The target is an OmpH family outer membrane protein from bacteria. The site lies on its helices, where hydrophobic side chains sit among charged and polar ones.

Target sequence: MKKLLYFMISLLICSTLSANEIGFIDTELVFQKAKFVQKFRENFSEKEKEFNKLIEKKSKKIEEAIAKKKPEEDIRKMVSKRDEELEPKKQELMQYEMSFRQNFLLNITSTAKKVAEELGIDMVIDKQIVYFGGFDLTDLVIERLNK

The binder is a nanobody, starting from: QVQLVESGGGLVQAGGSLRLSCAASGRTFSINAMGWYRQAPGKQRELVAAITSSGSTIYGDFVKGRFTISRGNAKNTVYLQMNSLSVEDTAVYYCAAAKKFSLLGGYKFPEEYDYWGQGTQVTVSS

The predicted pose of the binder on its target:
């Protein structure tokens, strides 16, 4: 009687002490296929095009000065002034991308947590550090983000 | 126009190191990024490393921390320090420069680069 009870308690303990389940996500693939990222990429691509046109516009005077063989010191001052004028917009675009990447990480983390909870997975890591094993959550996370 | 001249290639034993240099001349004020690509016989040209005008760097997946790209003080020269070389690193290494400002990993793609050097051979013997 006592041996059977200990055996049944041991089976119950063993069934509740399962190994930690680890999932993984290919973050790069999520970045490529998530619709909200594609939408951001399209919008950001237009901002890059506008900035590159501004660079060309502000470089036109430098090209003309070189063609007129102006002194090299004058050319260097013109380049320095152009770079100074471009810097605020360059920093704005860099900050905009960085803020988006932070939002991407928040969205993927929140979505991965929900998917992992539904599947009984205890931890989610990036695919880049996986040598073998684990549950690939990538497609489920992409599907959930694209919903 | 921008001209790119590579130097520092040669023969090295496996496990050894090389430092490649690329010097840009001409209308260097138009350059927003410089980088290194390599091409082994029978393979496609692949990204080794790139560095932007702001100092951000990108590396090819195969680099695994063995290589470091850096920029000279004048910003017209880039260097590639290559450590722990193996036979698989044997290739022609090309310097490249881009006129366009690009983010979101655009400099990973060779079509973003407007100027290319003639290449320098790196040969790693076993």
């Amino acid at each position: 009687m006592k041996k059977l009870l200990y055996f049944m308690i041991s089976l119950l303990i063993c069934s509740t002490l399962s190994a930690n389940e680890i999932g993984f996500i290919d973050t790069e693939l999520v970045f490529q296929k998530a619709k909200f990222v594609q939408k951001f990429r399209e919008n950001f691509s237009e901002k890059e095009k506008e900035f590159n046109k501004l660079i060309e516009k502000k470089s036109k005077k430098i090209e003309e000065a070189i063609a007129k063989k102006k002194p090299e010191e004058d050319i260097r001052k013109m380049v320095s002034k152009r770079d100074e004028e471009l810097e605020p917009k360059k920093q704005e675009l860099m900050q905009y991308e960085m803020s988006f990447r932070q939002n991407f990480l928040l969205n993927i983390t929140s979505t991965a947590k929900k998917v992992a909870e539904e599947l009984g997975i205890d931890m989610v890591i990036d695919k880049q550090i996986v040598y073998f094993g684990g549950f690939d959550l990538t497609d489920l996370v992409i599907e959930r983000l694209n919903k | 126009q921008v001209q790119l001249v590579e130097s520092g290639g040669g023969l090295v034993q496996a496990g050894g190191s090389l430092r490649l240099s690329c010097a840009a001349s001409g209308r260097t004020f138009s350059i927003n990024a410089m980088g290194w690509y390599r091409q082994a016989p029978g393979k496609q040209r692949e990204l080794v490393a790139a560095i932007t005008s702001s100092g951000s760097t990108i590396y090819g997946d195969f680099v695994k921390g063995r290589f470091t790209i850096s920029r000279g003080n004048a910003k017209n020269t880039v260097y590639l320090q290559m450590n722990s070389l193996s036979v698989e690193d044997t290739a022609v290494y090309y310097c490249a420069a881009a006129k366009k400002f690009s983010l979101l990993g655009g400099y990973k793609f060779p079509e973003e680069y407007d100027y290319w050097g003639q290449g320098t051979q790196v040969t790693v013997s076993s």

Residues are numbered sequentially along each chain, not by an antibody scheme. Every structure and binding effect described here is computed, not measured. Each step makes one or more swaps in the incumbent, the best binder so far.

## Step 1: Positions 32 and 101

Do Asn32Leu and Phe101Trp leave binding unchanged?

Result: No, predicted binding goes down. In CDR1, Asn32 only grazes target Ile55. In CDR3, Phe101 rests against target Phe51 and Lys90, its backbone hydrogen-bonded to Asn52. The variant cannot be placed reliably. Tryptophan may be too bulky, but either swap could be responsible.

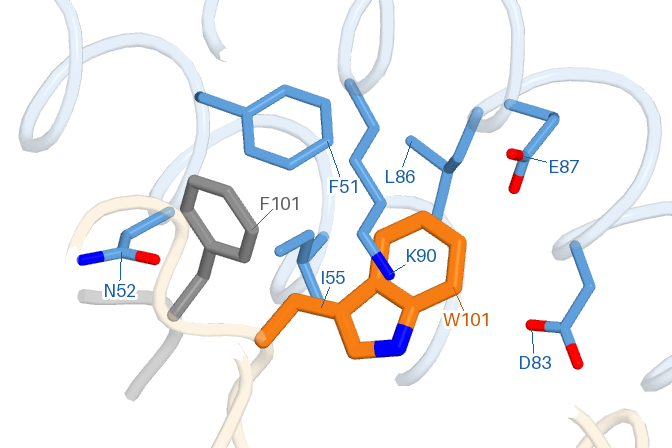
Phe101Trp, with the old side chain gray and the new one orange, near target Phe51, Asn52 and Lys90 in blue. Dashes in these pictures mark polar contacts in a single prediction; the discussion ignores those that don't recur across predictions.

## Step 2: Position 102

Is Ser102Pro favourable or unfavourable for binding?

Result: Unfavourable, by prediction. Ser102 in CDR3 only brushes target Glu48, yet the variant has no dependable pose. Proline restricts the backbone and removes its amide hydrogen, which may disturb the loop.

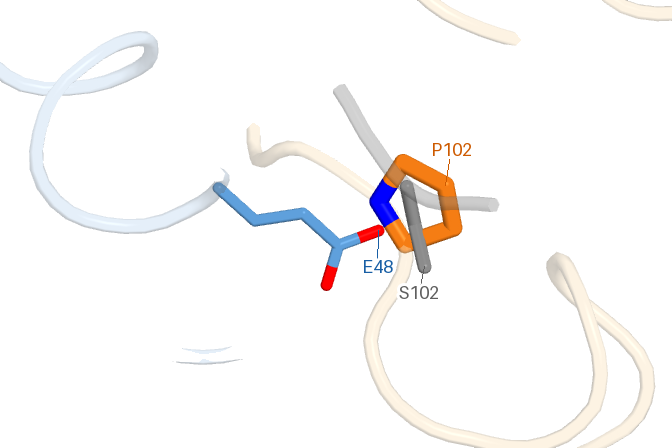
Ser102Pro beside target Glu48, overlaid on the incumbent's pose.

## Step 3: Positions 29, 54 and 100

Where does a variant with Phe29Ser, Ser54Ile and Lys100Phe land relative to the incumbent?

Result: Below it in predicted binding. Phe29 in CDR1 nestles among target Ile62, Ile66, Val79 and Arg82. Ser54 in CDR2 meets target Met94, and Lys100 in CDR3 skims target Asn52. The variant's placement is uncertain. Losing the ring from a hydrophobic patch is a plausible cause, though not isolated here.

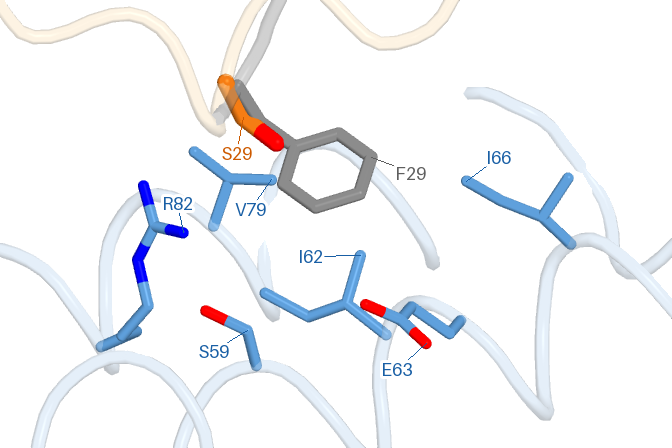
Phe29Ser near target Ile62, Ile66 and Val79, overlaid on the incumbent's pose.

## Step 4: Position 30

Consider Ser30Asn. Does it raise, lower or preserve binding?

Result: It raises predicted binding and is carried forward. Ser30 in CDR1 has no lasting contact, whereas Asn30 hydrogen-bonds to target Glu63. The longer amide side chain probably reaches a carboxylate that serine cannot.

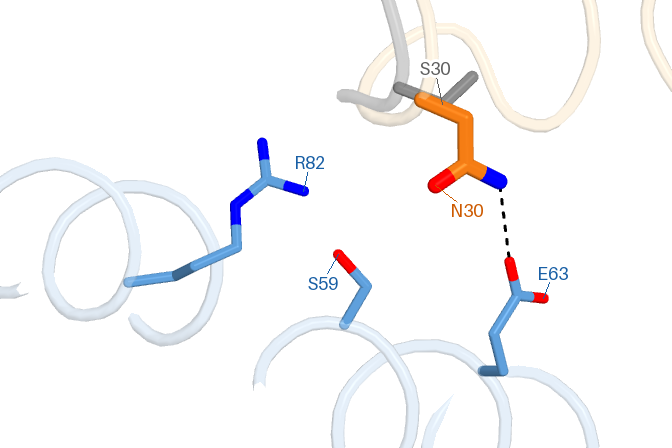
Ser30Asn with target Ser59, Glu63 and Arg82.

## Step 5: Positions 99 and 101

If the incumbent acquires Lys99Tyr and Phe101Thr, which way does binding move?

Result: Sharply downward, in the prediction. Both are in CDR3, where Lys99 has no steady partner and Phe101 lies against target Phe51 and Lys90. No reliable pose emerges. Small, branched threonine probably cannot fill the ring's space, although the tyrosine may also contribute.

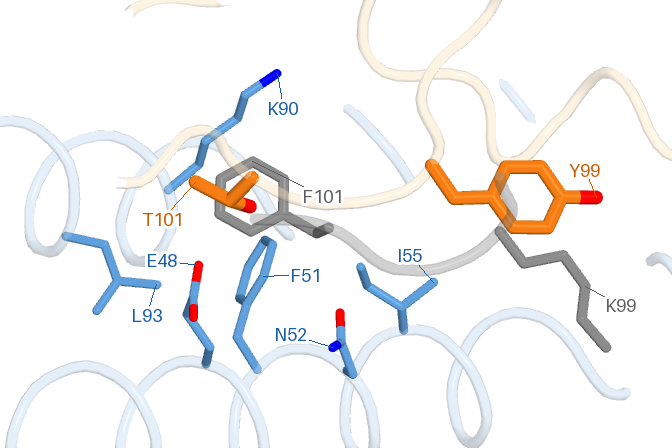
Phe101Thr and Lys99Tyr, with target Phe51, Asn52 and Lys90.

## Step 6: Positions 32 and 102

Do Asn32Gln and Ser102Tyr leave binding unchanged?

Result: No, computed binding goes up, and both swaps are kept. Asn32 has no steady contact in the incumbent, while Gln32 just reaches target Ile55 and Lys90. Tyr102 leans on target Glu48, which serine only brushed. Elsewhere, binder Lys100 settles against target Asn52, and binder Asn30 loses its bond to Glu63. Longer side chains may close gaps, but neither swap can claim the gain alone.

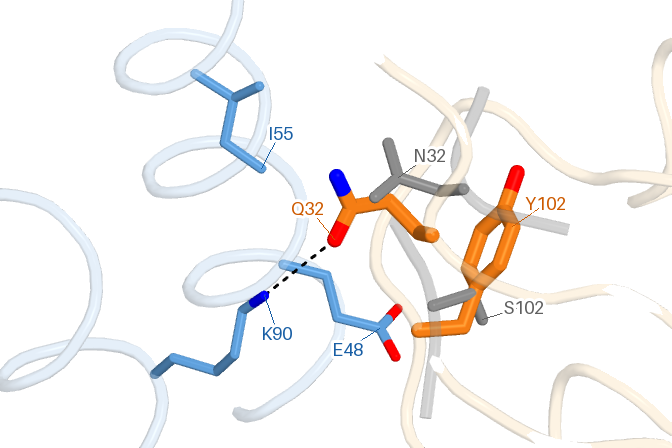
Asn32Gln and Ser102Tyr with target Glu48, Ile55 and Lys90.

## Step 7: Position 54

Is Ser54Gln favourable or unfavourable?

Result: Neither; predicted binding is about the same, so the incumbent stays. Gln54 keeps serine's contact with target Met94 and adds Lys90. Binder Asn30 regains its bond to Glu63, but binder Ser53 loses its hydrogen bond to Lys90. The gains and the loss may cancel.

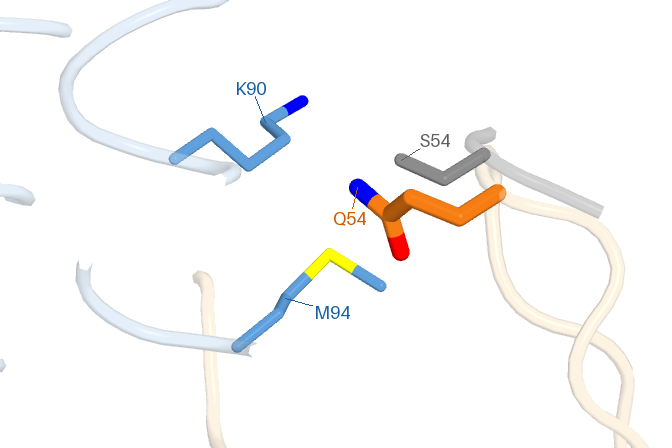
Ser54Gln beside target Lys90 and Met94.

## Step 8: Position 29

Where does the Phe29Val variant land relative to the incumbent?

Result: Far below it in modelled binding. Valine still touches target Ile62, Ile66 and Val79 and keeps the backbone hydrogen bond to Arg82, but no longer meets Glu63. Binder Ser54 and Tyr102 lose their packing on target Met94 and Glu48, though Asn30 recovers its bond to Glu63. Hydrophobic character alone seems insufficient: the larger ring may help seat the whole binder.

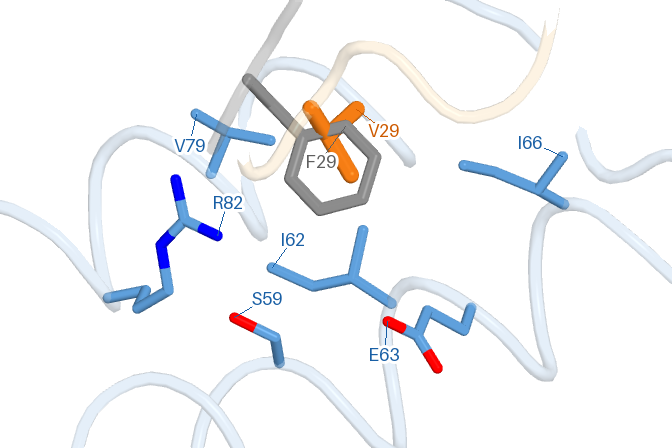
Phe29Val among target Ile62, Glu63, Ile66 and Val79.

## Step 9: Positions 27, 101 and 102

Consider Arg27Tyr, Phe101Leu and Tyr102His. Do they raise, lower or preserve binding?

Result: They lower predicted binding greatly. Arg27 in CDR1 only skims target Glu63 and Ile66. Phe101 fits against target Phe51, Lys90 and Leu93, and Tyr102 against Glu48. The variant has no trustworthy pose. Shrinking both CDR3 side chains may loosen the fit, but the swaps cannot be separated.

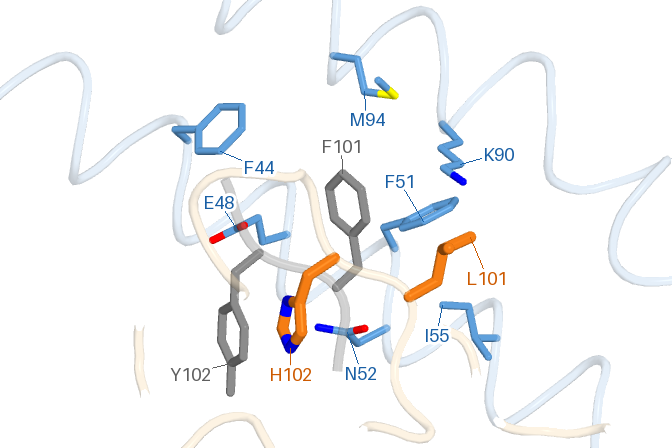
Phe101Leu and Tyr102His with target Glu48, Phe51 and Lys90.

## Step 10: Positions 101 and 103

Suppose the incumbent gains Phe101Lys and Leu103Lys. Which way does binding move?

Result: Steeply downward, as computed. Phe101 covers the surface around target Phe51, while Leu103, also in CDR3, contacts target Phe40, Phe44 and Glu97. The variant finds no clear position, plausibly because burying charges against these largely hydrophobic surfaces is costly.

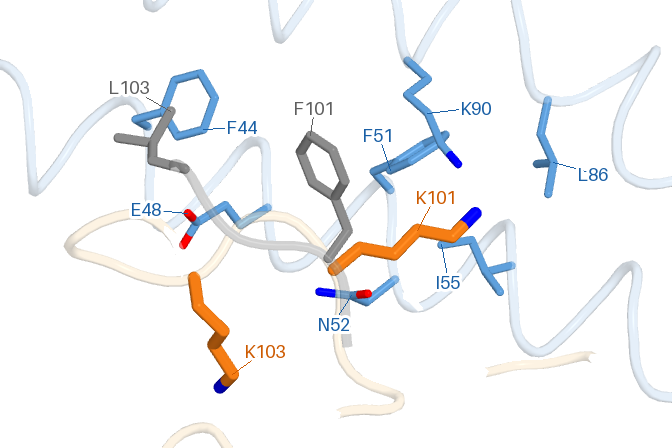
Phe101Lys and Leu103Lys near target Phe44, Glu48 and Phe51, overlaid on the incumbent's pose.

## Step 11: Positions 29, 103 and 104

Do Phe29Gln, Leu103Asn and Leu104Tyr leave binding unchanged?

Result: No, predicted binding falls a long way. Polar amides replace the hydrophobic groups facing target Ile62 and Phe44. Tyrosine also adds bulk at CDR3's Leu104, whose backbone hydrogen-bonds to target Glu97. Any of these could hurt, and the new pose is too uncertain to tell.

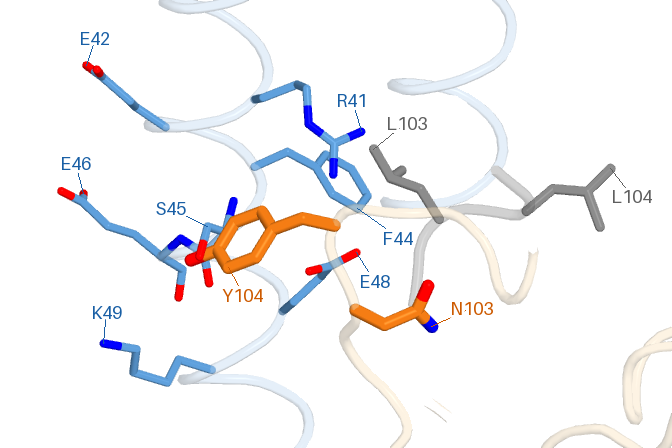
Leu104Tyr and Leu103Asn near target Arg41, Phe44 and Glu48, overlaid on the incumbent's pose.

## Step 12: Positions 53, 54 and 103

Are Ser53Asp, Ser54Gln and Leu103Ala together favourable or unfavourable?

Result: Favourable for predicted binding, and all join the incumbent. At position 53 in CDR2, a hydrogen bond to target Lys90 becomes a salt bridge. Gln54 keeps target Met94, adds Lys90 and hydrogen-bonds to Glu87 and Gln91. Ala103 gives up target Phe40 and Glu97 but retains Phe44 and the backbone bond to Glu48.

Elsewhere, binder Phe29, Asn30 and Phe101 gain contacts with target Arg82, Glu63 and Met94 respectively, while Tyr102 loses its packing on Glu48. Since Ser54Gln alone looks neutral, the gain probably depends on its companions, perhaps the new charge pair.

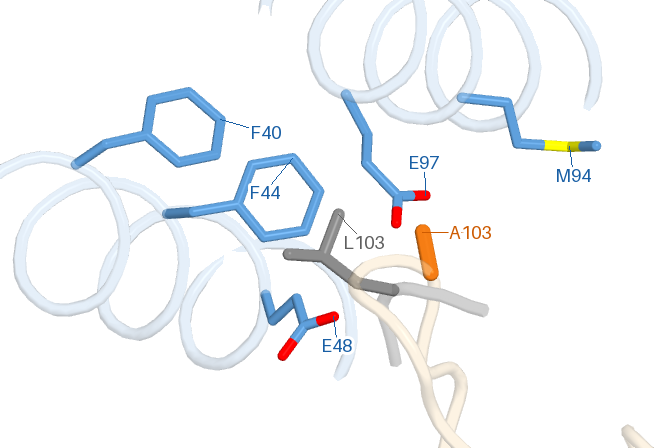
Leu103Ala with target Phe40, Phe44, Glu48 and Glu97.

## Step 13: Positions 29, 32 and 54

Where do Phe29Met, Gln32Tyr and Gln54Tyr put the design relative to the incumbent?

Result: Far below it in expected binding. Flexible methionine replaces the ring against target Ile62, Ile66 and Val79. Tyrosines replace Gln32, now hydrogen-bonded to target Lys90, and Gln54, bonded to Glu87 and Gln91. With no convincing pose, poorer packing and lost hydrogen bonds both remain possible causes.

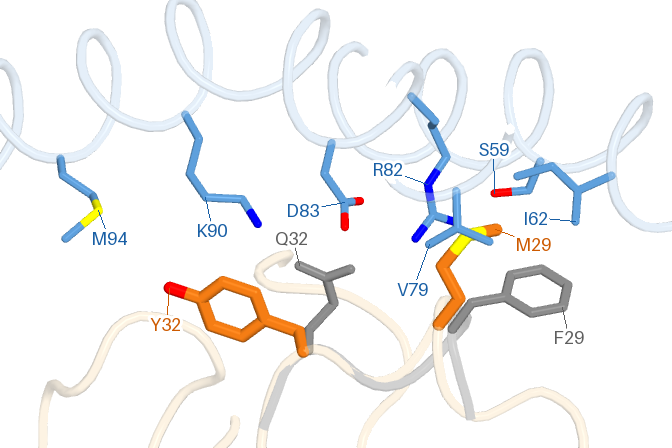
Phe29Met and Gln32Tyr near target Ile62, Val79 and Lys90, overlaid on the incumbent's pose.

## Step 14: Position 104

Consider Leu104Val. Does it raise, lower or preserve binding?

Result: It lowers modelled binding sharply. In this incumbent, Leu104 tucks against target Phe40, Arg41, Phe44 and Glu97. The valine variant cannot be positioned with confidence. Shorter and branched nearer the backbone, valine may fail to reach this surface or may reshape the loop.

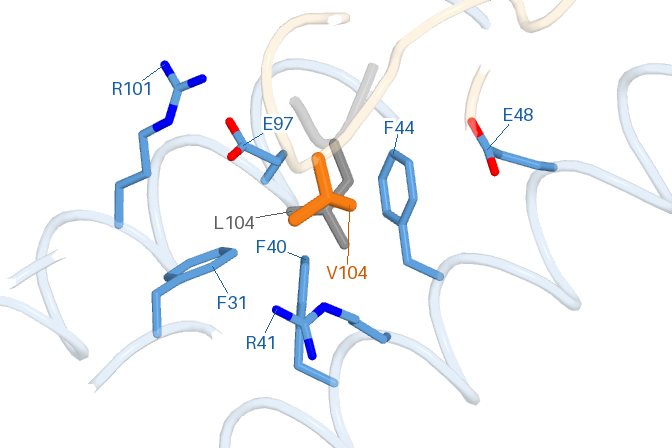
Leu104Val with target Phe40, Arg41, Phe44 and Glu97.

## Step 15: Positions 99 and 109

If the incumbent acquires Lys99Thr and Phe109Gly, which way does binding move?

Result: Upward, by prediction, and both swaps are kept. Neither CDR3 position holds a steady target contact before or after, so direct contacts do not explain the gain. Binder Asn30 gains a hydrogen bond to target Arg82, while Phe101 and Tyr102 pick up target Phe44 and Glu48. Binder Phe29 and Leu104 lose packing on target Arg82 and Glu97, and Gln54 loses its bond to Glu87. The loop may be settling differently.

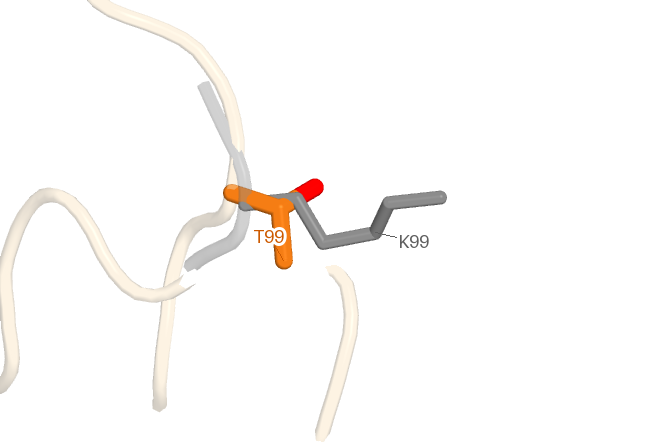
Lys99Thr, with no target residue close enough to draw.

## What this target wants

The design from step 15 is the best overall, with predicted binding far better than the start and a confidently modelled interface. It carries Ser30Asn, Asn32Gln, Ser53Asp, Ser54Gln, Lys99Thr, Ser102Tyr, Leu103Ala and Phe109Gly.

Final sequence: QVQLVESGGGLVQAGGSLRLSCAASGRTFNIQAMGWYRQAPGKQRELVAAITDQGSTIYGDFVKGRFTISRGNAKNTVYLQMNSLSVEDTAVYYCAAATKFYALGGYKGPEEYDYWGQGTQVTVSS

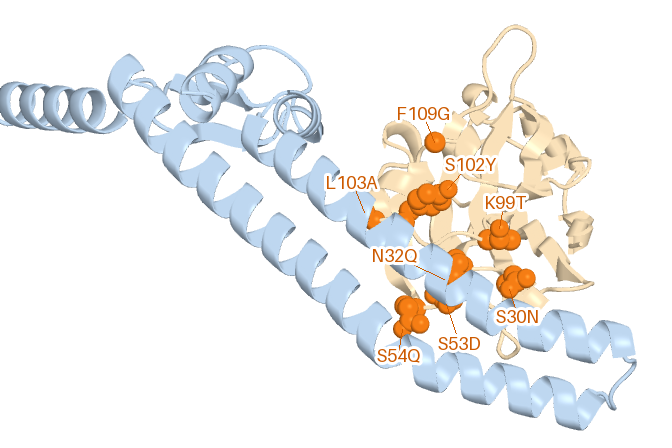
The final complex, with the target pale blue, the binder pale orange and side chains that differ from the start as orange spheres.

The predictions favour hydrophobic anchors of particular shapes: binder Phe29 against target Ile62, Ile66 and Val79, and binder Phe101 against target Phe44, Phe51, Lys90 and Leu93. They also favour leucine at 104, although its steady contact in the final model is a backbone bond to target Glu97. Single swaps support Phe29 and Leu104, whereas the case for Phe101 rests on combinations.

Around these anchors, the predictions favour polar partners: binder Asn30 for target Ser59, Glu63 and Arg82, binder Gln32 and Asp53 for target Lys90, and binder Gln54 for target Gln91. Tyrosine at 102 suits target Glu48, and alanine can suffice at 103. Of these, only Asn30 shows a gain on its own.

The predictions argue against valine at binder positions 29 or 104 and proline at 102. Less directly, they discourage other replacements of Phe29 or Phe101, and polar or charged side chains at 103.